The target is a DddA-like double-stranded DNA deaminase toxin from Actinoalloteichus.

Target sequence: MHGTHDPAPADEPPQGRPLPHPSNTPWEAAPGTGVAWVAWARDQLPERPRGRGQTTGIILGSSDGSGERMVSGHEPESDLAGLILATSDVFPEHRLRDLAIADVARHVETKLAVRQAEAGVTHTVVVLNNRMCDGLYGCTEAVAAILPRGFSMTVWEPGRSRPTIIEGKAT

Starting nanobody, numbered sequentially along the chain: EVQLVESGGGLVQPGGSLRLSCVGSGRIYLLSSNGWYRQAPGQEPEFLARITPLGRTEYADSVKGRFTISRDLAKSTVYLQMDYLKPEDTAVYYCNAFYPPTKEDAWGQGTQVTVSS

Structure prediction before any mutation:
């Protein structure tokens, strides 16, 4: 009944033509994003009276020059970011670790890092209407832990004349 | 680096159903898109379905309406529910993980699906 046969070799891909993969997103960064573009983005962002309200970001560098908006808060990107951060060594074991991860995962730049990596977009620019969070468990560390090596995100915070450039460290 | 193991294949009658599972492992698996492909003897491989890390799905026209891809991130598992199976669905089914940052593909070893009366 069970005769000899040559099973397909393990770990070999199917033979034949190239297979489709997800396409890049429209916000794929363009080289040479200038200061005038940042000023435009800042003019579009909602004010945060007394520092209150959601953080909003405009992702720049799309092929048509328009920006896509993102806001802080819970989305599928934040759930996935939380899983990635929880399995990384970016945040040491601590009784408040889970709370810190849940908080930072909801930030615009953290959610953008997930979208950037998922889409394979090597460089992005985002202009925020709020400052990135500080500290040992801050936004810079979270973004670096999500983005692969060779990827980067340029973040323009309110009122700053220079951006923060976050280089990916994920392997 | 990403390792994939398929299961759930077998022999089924026309009109029947099967659910294939693909368990993935490895650090970059969470940011990979997962897909299902099939290849019958002497034919080119055929894309069937894909699901992205954020849950977006895509189907080949040939299986739209009969096959459903889904993903359980907590279990690192992707499923292909196959309904209303036809003899032409007979093939080796492969799961795939595509990691866009490096453009690397990982493939399972394949599981045989045979639809015959």
């Amino acid at each position: 009944m069970h005769g000899t046969h040559d099973p397909a070799p393990a770990d070999e891909p199917p033979q034949g033509r190239p297979l489709p993969h997800p396409s890049n997103t429209p916000w794929e960064a363009a080289p040479g994003t200038g200061v005038a573009w940042v000023a435009w983005a800042r003019d579009q962002l909602p004010e945060r009276p007394r520092g209150r309200g959601q953080t909003t970001g405009i992702i720049l560098g799309s092929s048509d020059g328009s920006g896509e908006r993102m806001v802080s808060g819970h989305e599928p990107e934040s759930d996935l970011a939380g899983l990635i951060l929880a399995t990384s060594d970016v945040f040491p074991e601590h009784r408040l670790r889970d709370l810190a991860i849940a908080d930072v995962a909801r930030h615009v730049e953290t959610k953008l890092a997930v979208r950037q990596a998922e889409a394979g977009v090597t460089h992005t620019v985002v202009v925020l209407n709020n400052r990135m969070c500080d500290g040992l468990y801050g936004c810079t560390e979270a973004v670096a832990a999500i983005l692969p090596r060779g990827f980067s995100m340029t973040v323009w915070e309110p009122g700053r004349s220079r951006p923060t450039i976050i280089e990916g460290k994920a392997t | 680096e990403v390792q994939l193991v398929e299961s759930g294949g077998g022999l089924v009658q026309p009109g029947g159903s099967l659910r294939l599972s693909c368990v993935g492992s490895g650090r970059i698996y969470l940011l990979s898109s997962n897909g299902w492909y099939r290849q019958a003897p002497g034919q080119e491989p055929e894309f069937l379905a894909r699901i992205t890390p954020l849950g977006r799905t895509e189907y080949a026209d040939s299986v739209k309406g009969r096959f459903t891809i889904s993903r359980d991130l907590a279990k690192s598992t992707v499923y292909l529910q196959m309904d209303y199976l036809k003899p032409e669905d007979t093939a080796v089914y492969y799961c795939n993980a595509f990691y866009p940052p490096t453009k690397e593909d990982a493939w399972g070893q394949g599981t045989q699906v045979t639809v015959s009366s």

All structures and binding effects described here are computed predictions rather than measurements.

What does L30P+P53L+P100T do to the starting nanobody, the first template? Predicted affinity is much lower. In the template, L30 in CDR1 rests on the target's helical L80, L83 and I84, while P53 in CDR2 and P100 in CDR3 touch target E118. The variant cannot be placed reliably, but proline probably covers the hydrophobic patch less well than leucine.

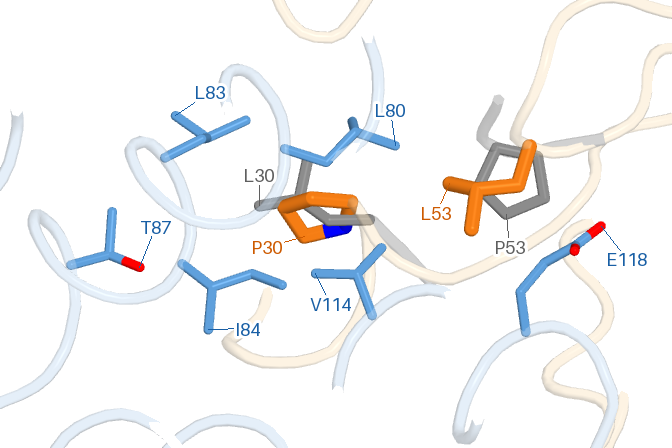
L30P+P53L near target L80, I84 and E118, with old side chains gray, new ones orange and target residues blue. Throughout, dashed lines are the polar contacts of just the one model drawn; only those that persist from model to model count as bonds in the text.

How does T52R+T57I+P100S fare? Predicted binding is weaker. The template's T52 in CDR2 hydrogen-bonds to target E118, P100 leans on that same glutamate, and T57 has no lasting contact. Arginine could in principle pair with glutamate, but the variant's position is too uncertain to tell.

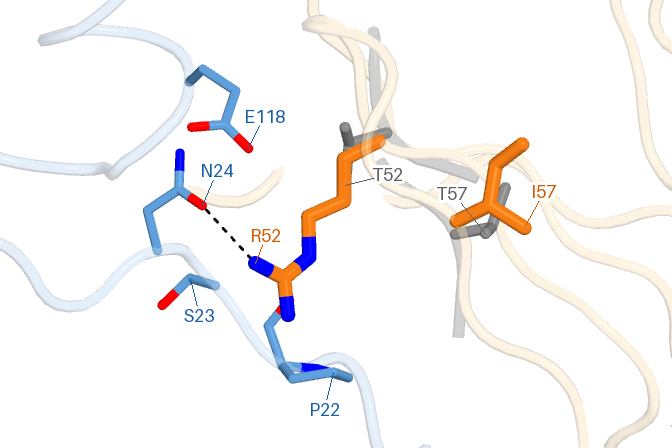
T52R+T57I with target P22, S23, N24 and E118.

What follows from L30Y+L31F+P53L? These edits are expected to hurt. Binder L31 normally touches target I84 and A117, extending the nonpolar surface of its neighbor L30. All three replacements are larger and may crowd the helices, though no dependable complex confirms this.

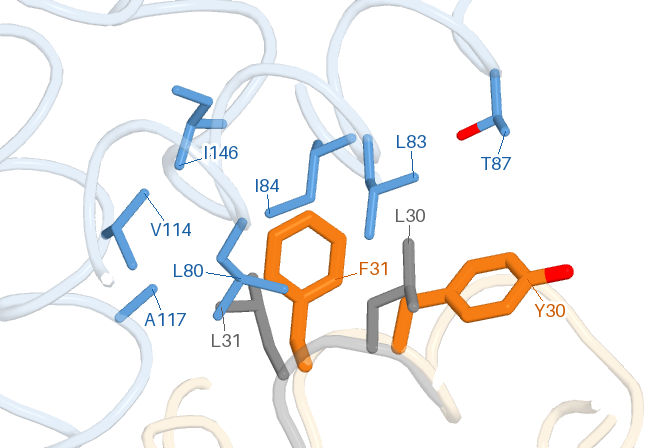
L30Y+L31F overlaid on the template's pose, near target L80, I84 and A117.

Does L54N+Y99S help or hurt? It is expected to hurt greatly. The template's L54 in CDR2 lies against target P76, E77 and E118, whereas Y99 in CDR3 only grazes target P148. The variant has no clear placement, and trading leucine's packing surface for a polar amide is one plausible cause.

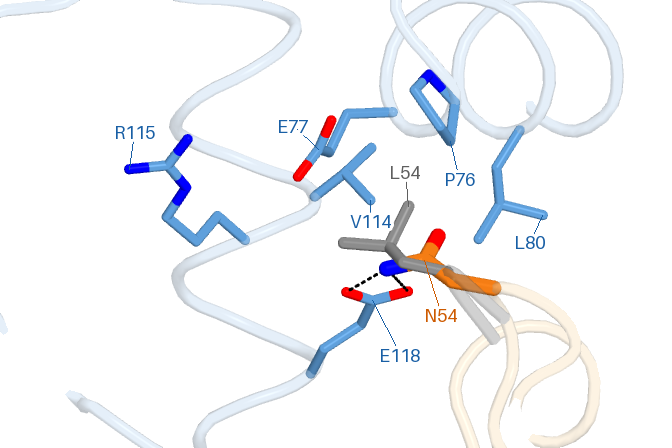
L54N beside target P76, E77 and E118.

What happens with S33R+P101T? Predicted affinity is lower. Binder S33 has no regular partner, but P101 in CDR3 nestles against the target's loop residues P148 and F151. Proline stacks well on other rings, which threonine may fail to reproduce, although the new contacts are unresolved.

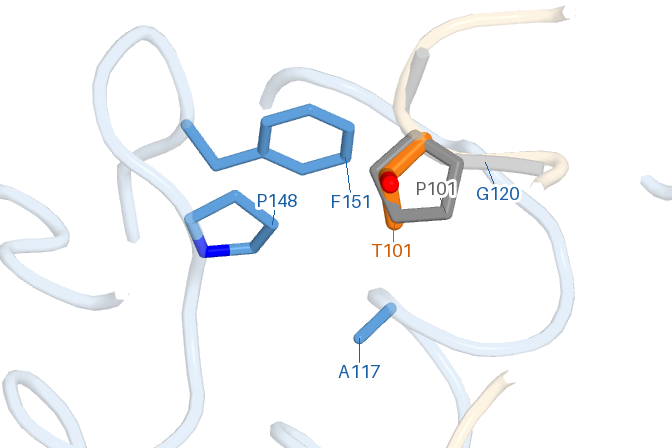
P101T near target P148 and F151.

How does P53W+F98Q+P101V compare with the template? Its predicted binding is far weaker, and no convincing complex emerges. Binder F98 has no consistent contact to lose, but the replaced prolines touch target E118, P148 and F151. Removing them may loosen both binder loops, and tryptophan may be too bulky.

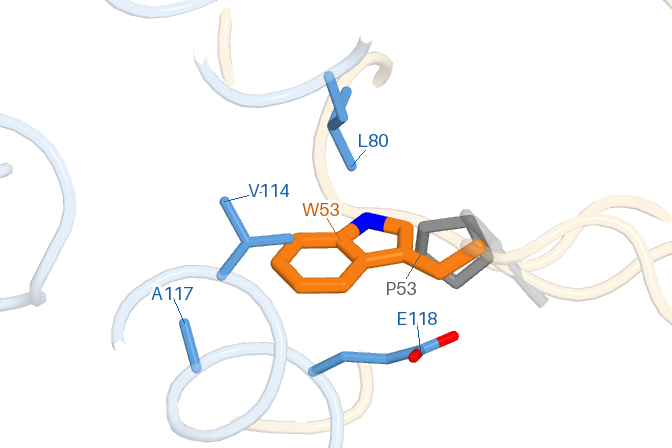
P53W among target L80, V114, A117 and E118.

What is the effect of L30Y+F98H? The pair lowers predicted affinity. Of the two original residues, only binder L30 steadily touches the target. The variant's placement is uncertain, but this second setback involving L30Y suggests that the patch around target L83 prefers leucine to tyrosine.

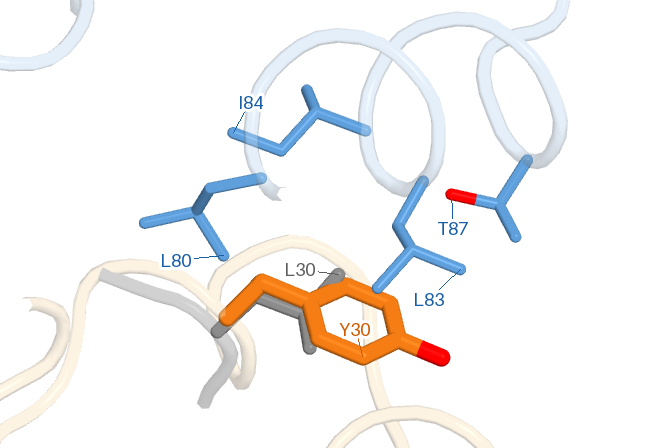
L30Y with target L80, L83, I84 and T87.

Where does R50K+P53V lead? To weaker predicted binding. Binder R50 lacks a stable contact, and lysine keeps its charge. Valine removes the backbone constraint of binder P53 beside target E118, which may matter more, though there is no trustworthy pose to check.

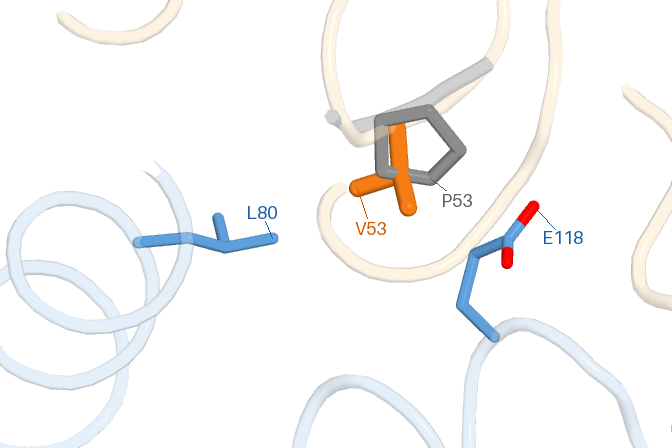
P53V beside target L80 and E118.

What about R27K+P53I+P100H? This variant is expected to hurt binding. The template's R27 in CDR1 merely brushes target T171, while both prolines meet target E118. The new contacts cannot be assigned, but larger side chains may fit poorly around that glutamate.

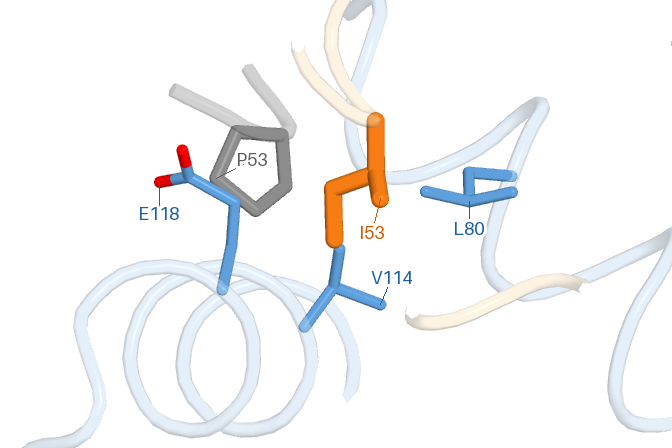
P53I near target L80, V114 and E118.

How does I28R+T52R+D105N fare? Predicted affinity is higher, and this variant becomes the template. Binder R52 forms a salt bridge with target E118 in place of threonine's hydrogen bond, and R28 in CDR1 hydrogen-bonds to the backbone of target T171, which isoleucine hardly reaches. Binder position 105 has no steady partner before or after. The pose shifts, and binder L31 loses contact with target A117. The long, positive arginines plausibly supply the gain, but T52R also appears in an earlier setback, so its companions seem to matter.

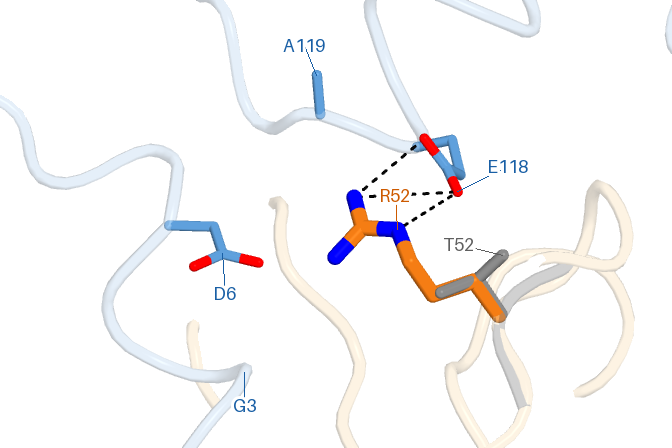
T52R near target D6 and E118, with the old binder overlaid on the new pose.

What does L54G+P101F do to this template? Predicted binding becomes much weaker, with no reliable placement. Glycine removes the binder side chain that covers target P76, E77 and E118. Phenylalanine may also overfill the space where binder P101 now meets target A117, P148 and F151.

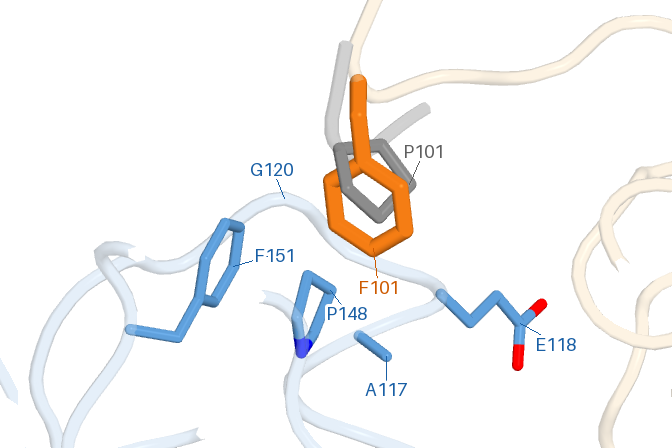
P101F with target A117, P148 and F151.

Does T57I+F98E help or hurt? It is expected to help, and both edits join the template. Neither position holds a steady target contact before or after, but binder R52 gains a hydrogen bond to the backbone of target E118. The benefit may be indirect, through how CDR2 and CDR3 settle.

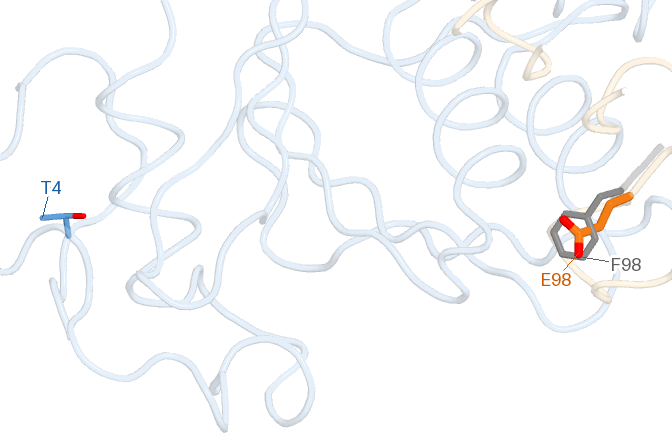
F98E with target T4.

What happens with N34T+P100S? Predicted affinity is much higher, making this the new template. Binder S100 touches target E118 as proline does, and position 34 in CDR1 still lacks a regular partner. Binder L54 gains contact with target L80, while R52 loses its backbone hydrogen bond. These small changes do not explain so large a gain, and neither edit is tested alone.

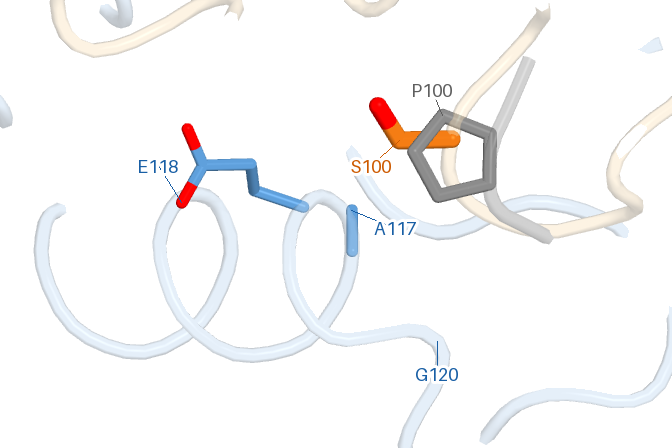
P100S beside target A117, E118 and G120.

What follows from R27L+P53Y+L54N? Far weaker binding is predicted. The template's R27 now hydrogen-bonds to target T171, which a leucine side chain cannot do. Binder P53 touches target E118, and L54 spans target P76, E77, L80, V114 and E118, with a backbone hydrogen bond to the last. The variant's pose is unresolved, but a bulky ring and a polar amide probably disturb this close fit.

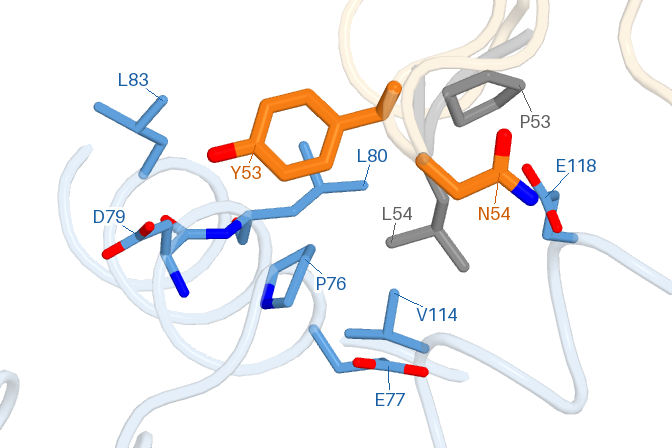
P53Y+L54N overlaid on the template's pose, near target P76, L80 and E118.

How does L31F+Y99F+S100V compare? Its predicted affinity is much lower. Binder F31 keeps leucine's current contacts with target I84 and A117 and adds I146, while V100 still touches target E118. Binder position 99 loses its faint contact with target P148, and P101 parts from target A117. Added bulk may displace CDR3, though the contacts hardly account for the size of the drop.

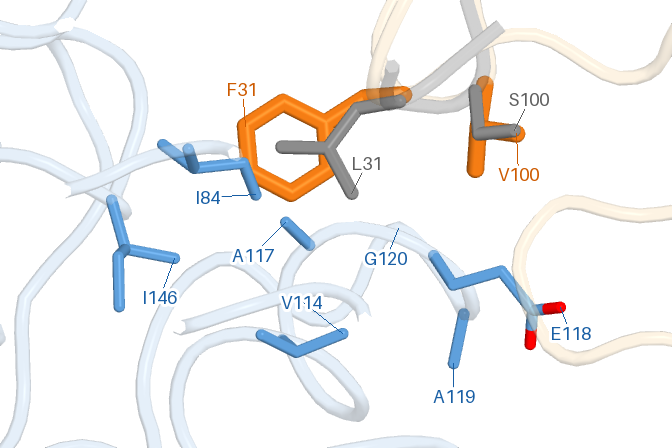
L31F+S100V among target I84, A117, E118 and I146.

What is the effect of R52N+P53A+P101F? It is expected to hurt severely. Short, neutral asparagine cannot keep binder R52's salt bridge with target E118, and the prolines facing that glutamate and target A117, P148 and F151 are gone too. Without a credible pose or separate edits, these losses cannot be weighed individually.

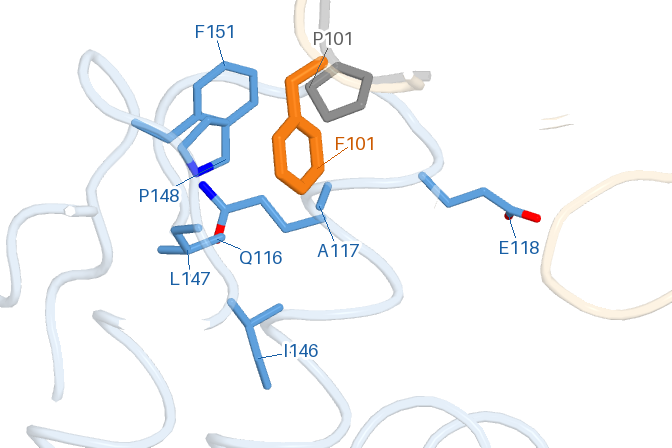
P101F overlaid on the template's pose, near target A117, P148 and F151.

The best design overall carries I28R+N34T+T52R+T57I+F98E+P100S+D105N. Its interface is modelled with confidence, and its predicted binding is far stronger than the starting nanobody's.

Final sequence: EVQLVESGGGLVQPGGSLRLSCVGSGRRYLLSSTGWYRQAPGQEPEFLARIRPLGRIEYADSVKGRFTISRDLAKSTVYLQMDYLKPEDTAVYYCNAEYSPTKENAWGQGTQVTVSS

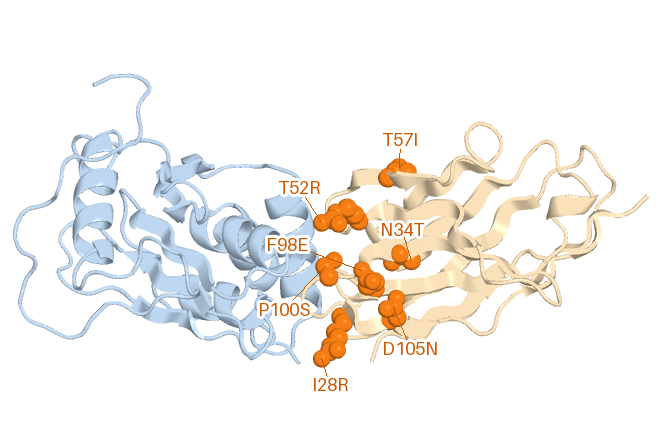
The whole final complex, with the target pale blue, the binder pale orange and side chains that differ from the start as orange spheres.

The predictions favor a binder that surrounds target E118, with arginine at 52 for a salt bridge, proline at 53, leucine at 54 and a small residue such as serine at 100. They also favor aliphatic cover for the target's helices: binder L30 on target L80, L83 and I84, binder L31 on target I84 and A117, and framework L73 on target L83. At the target's loops, compact binder P101 suits target P148 and F151, while binder R27 and R28 offer hydrogen bonds to target T171. Binder T34, I57, E98 and N105 accompany the gains without steady contacts, so their individual value is unknown.

The predictions argue against aromatic rings at binder positions 30 and 31, replacing P53 or P101, and putting asparagine or glycine at 54. Because every variant combines edits, each of these preferences remains an inference.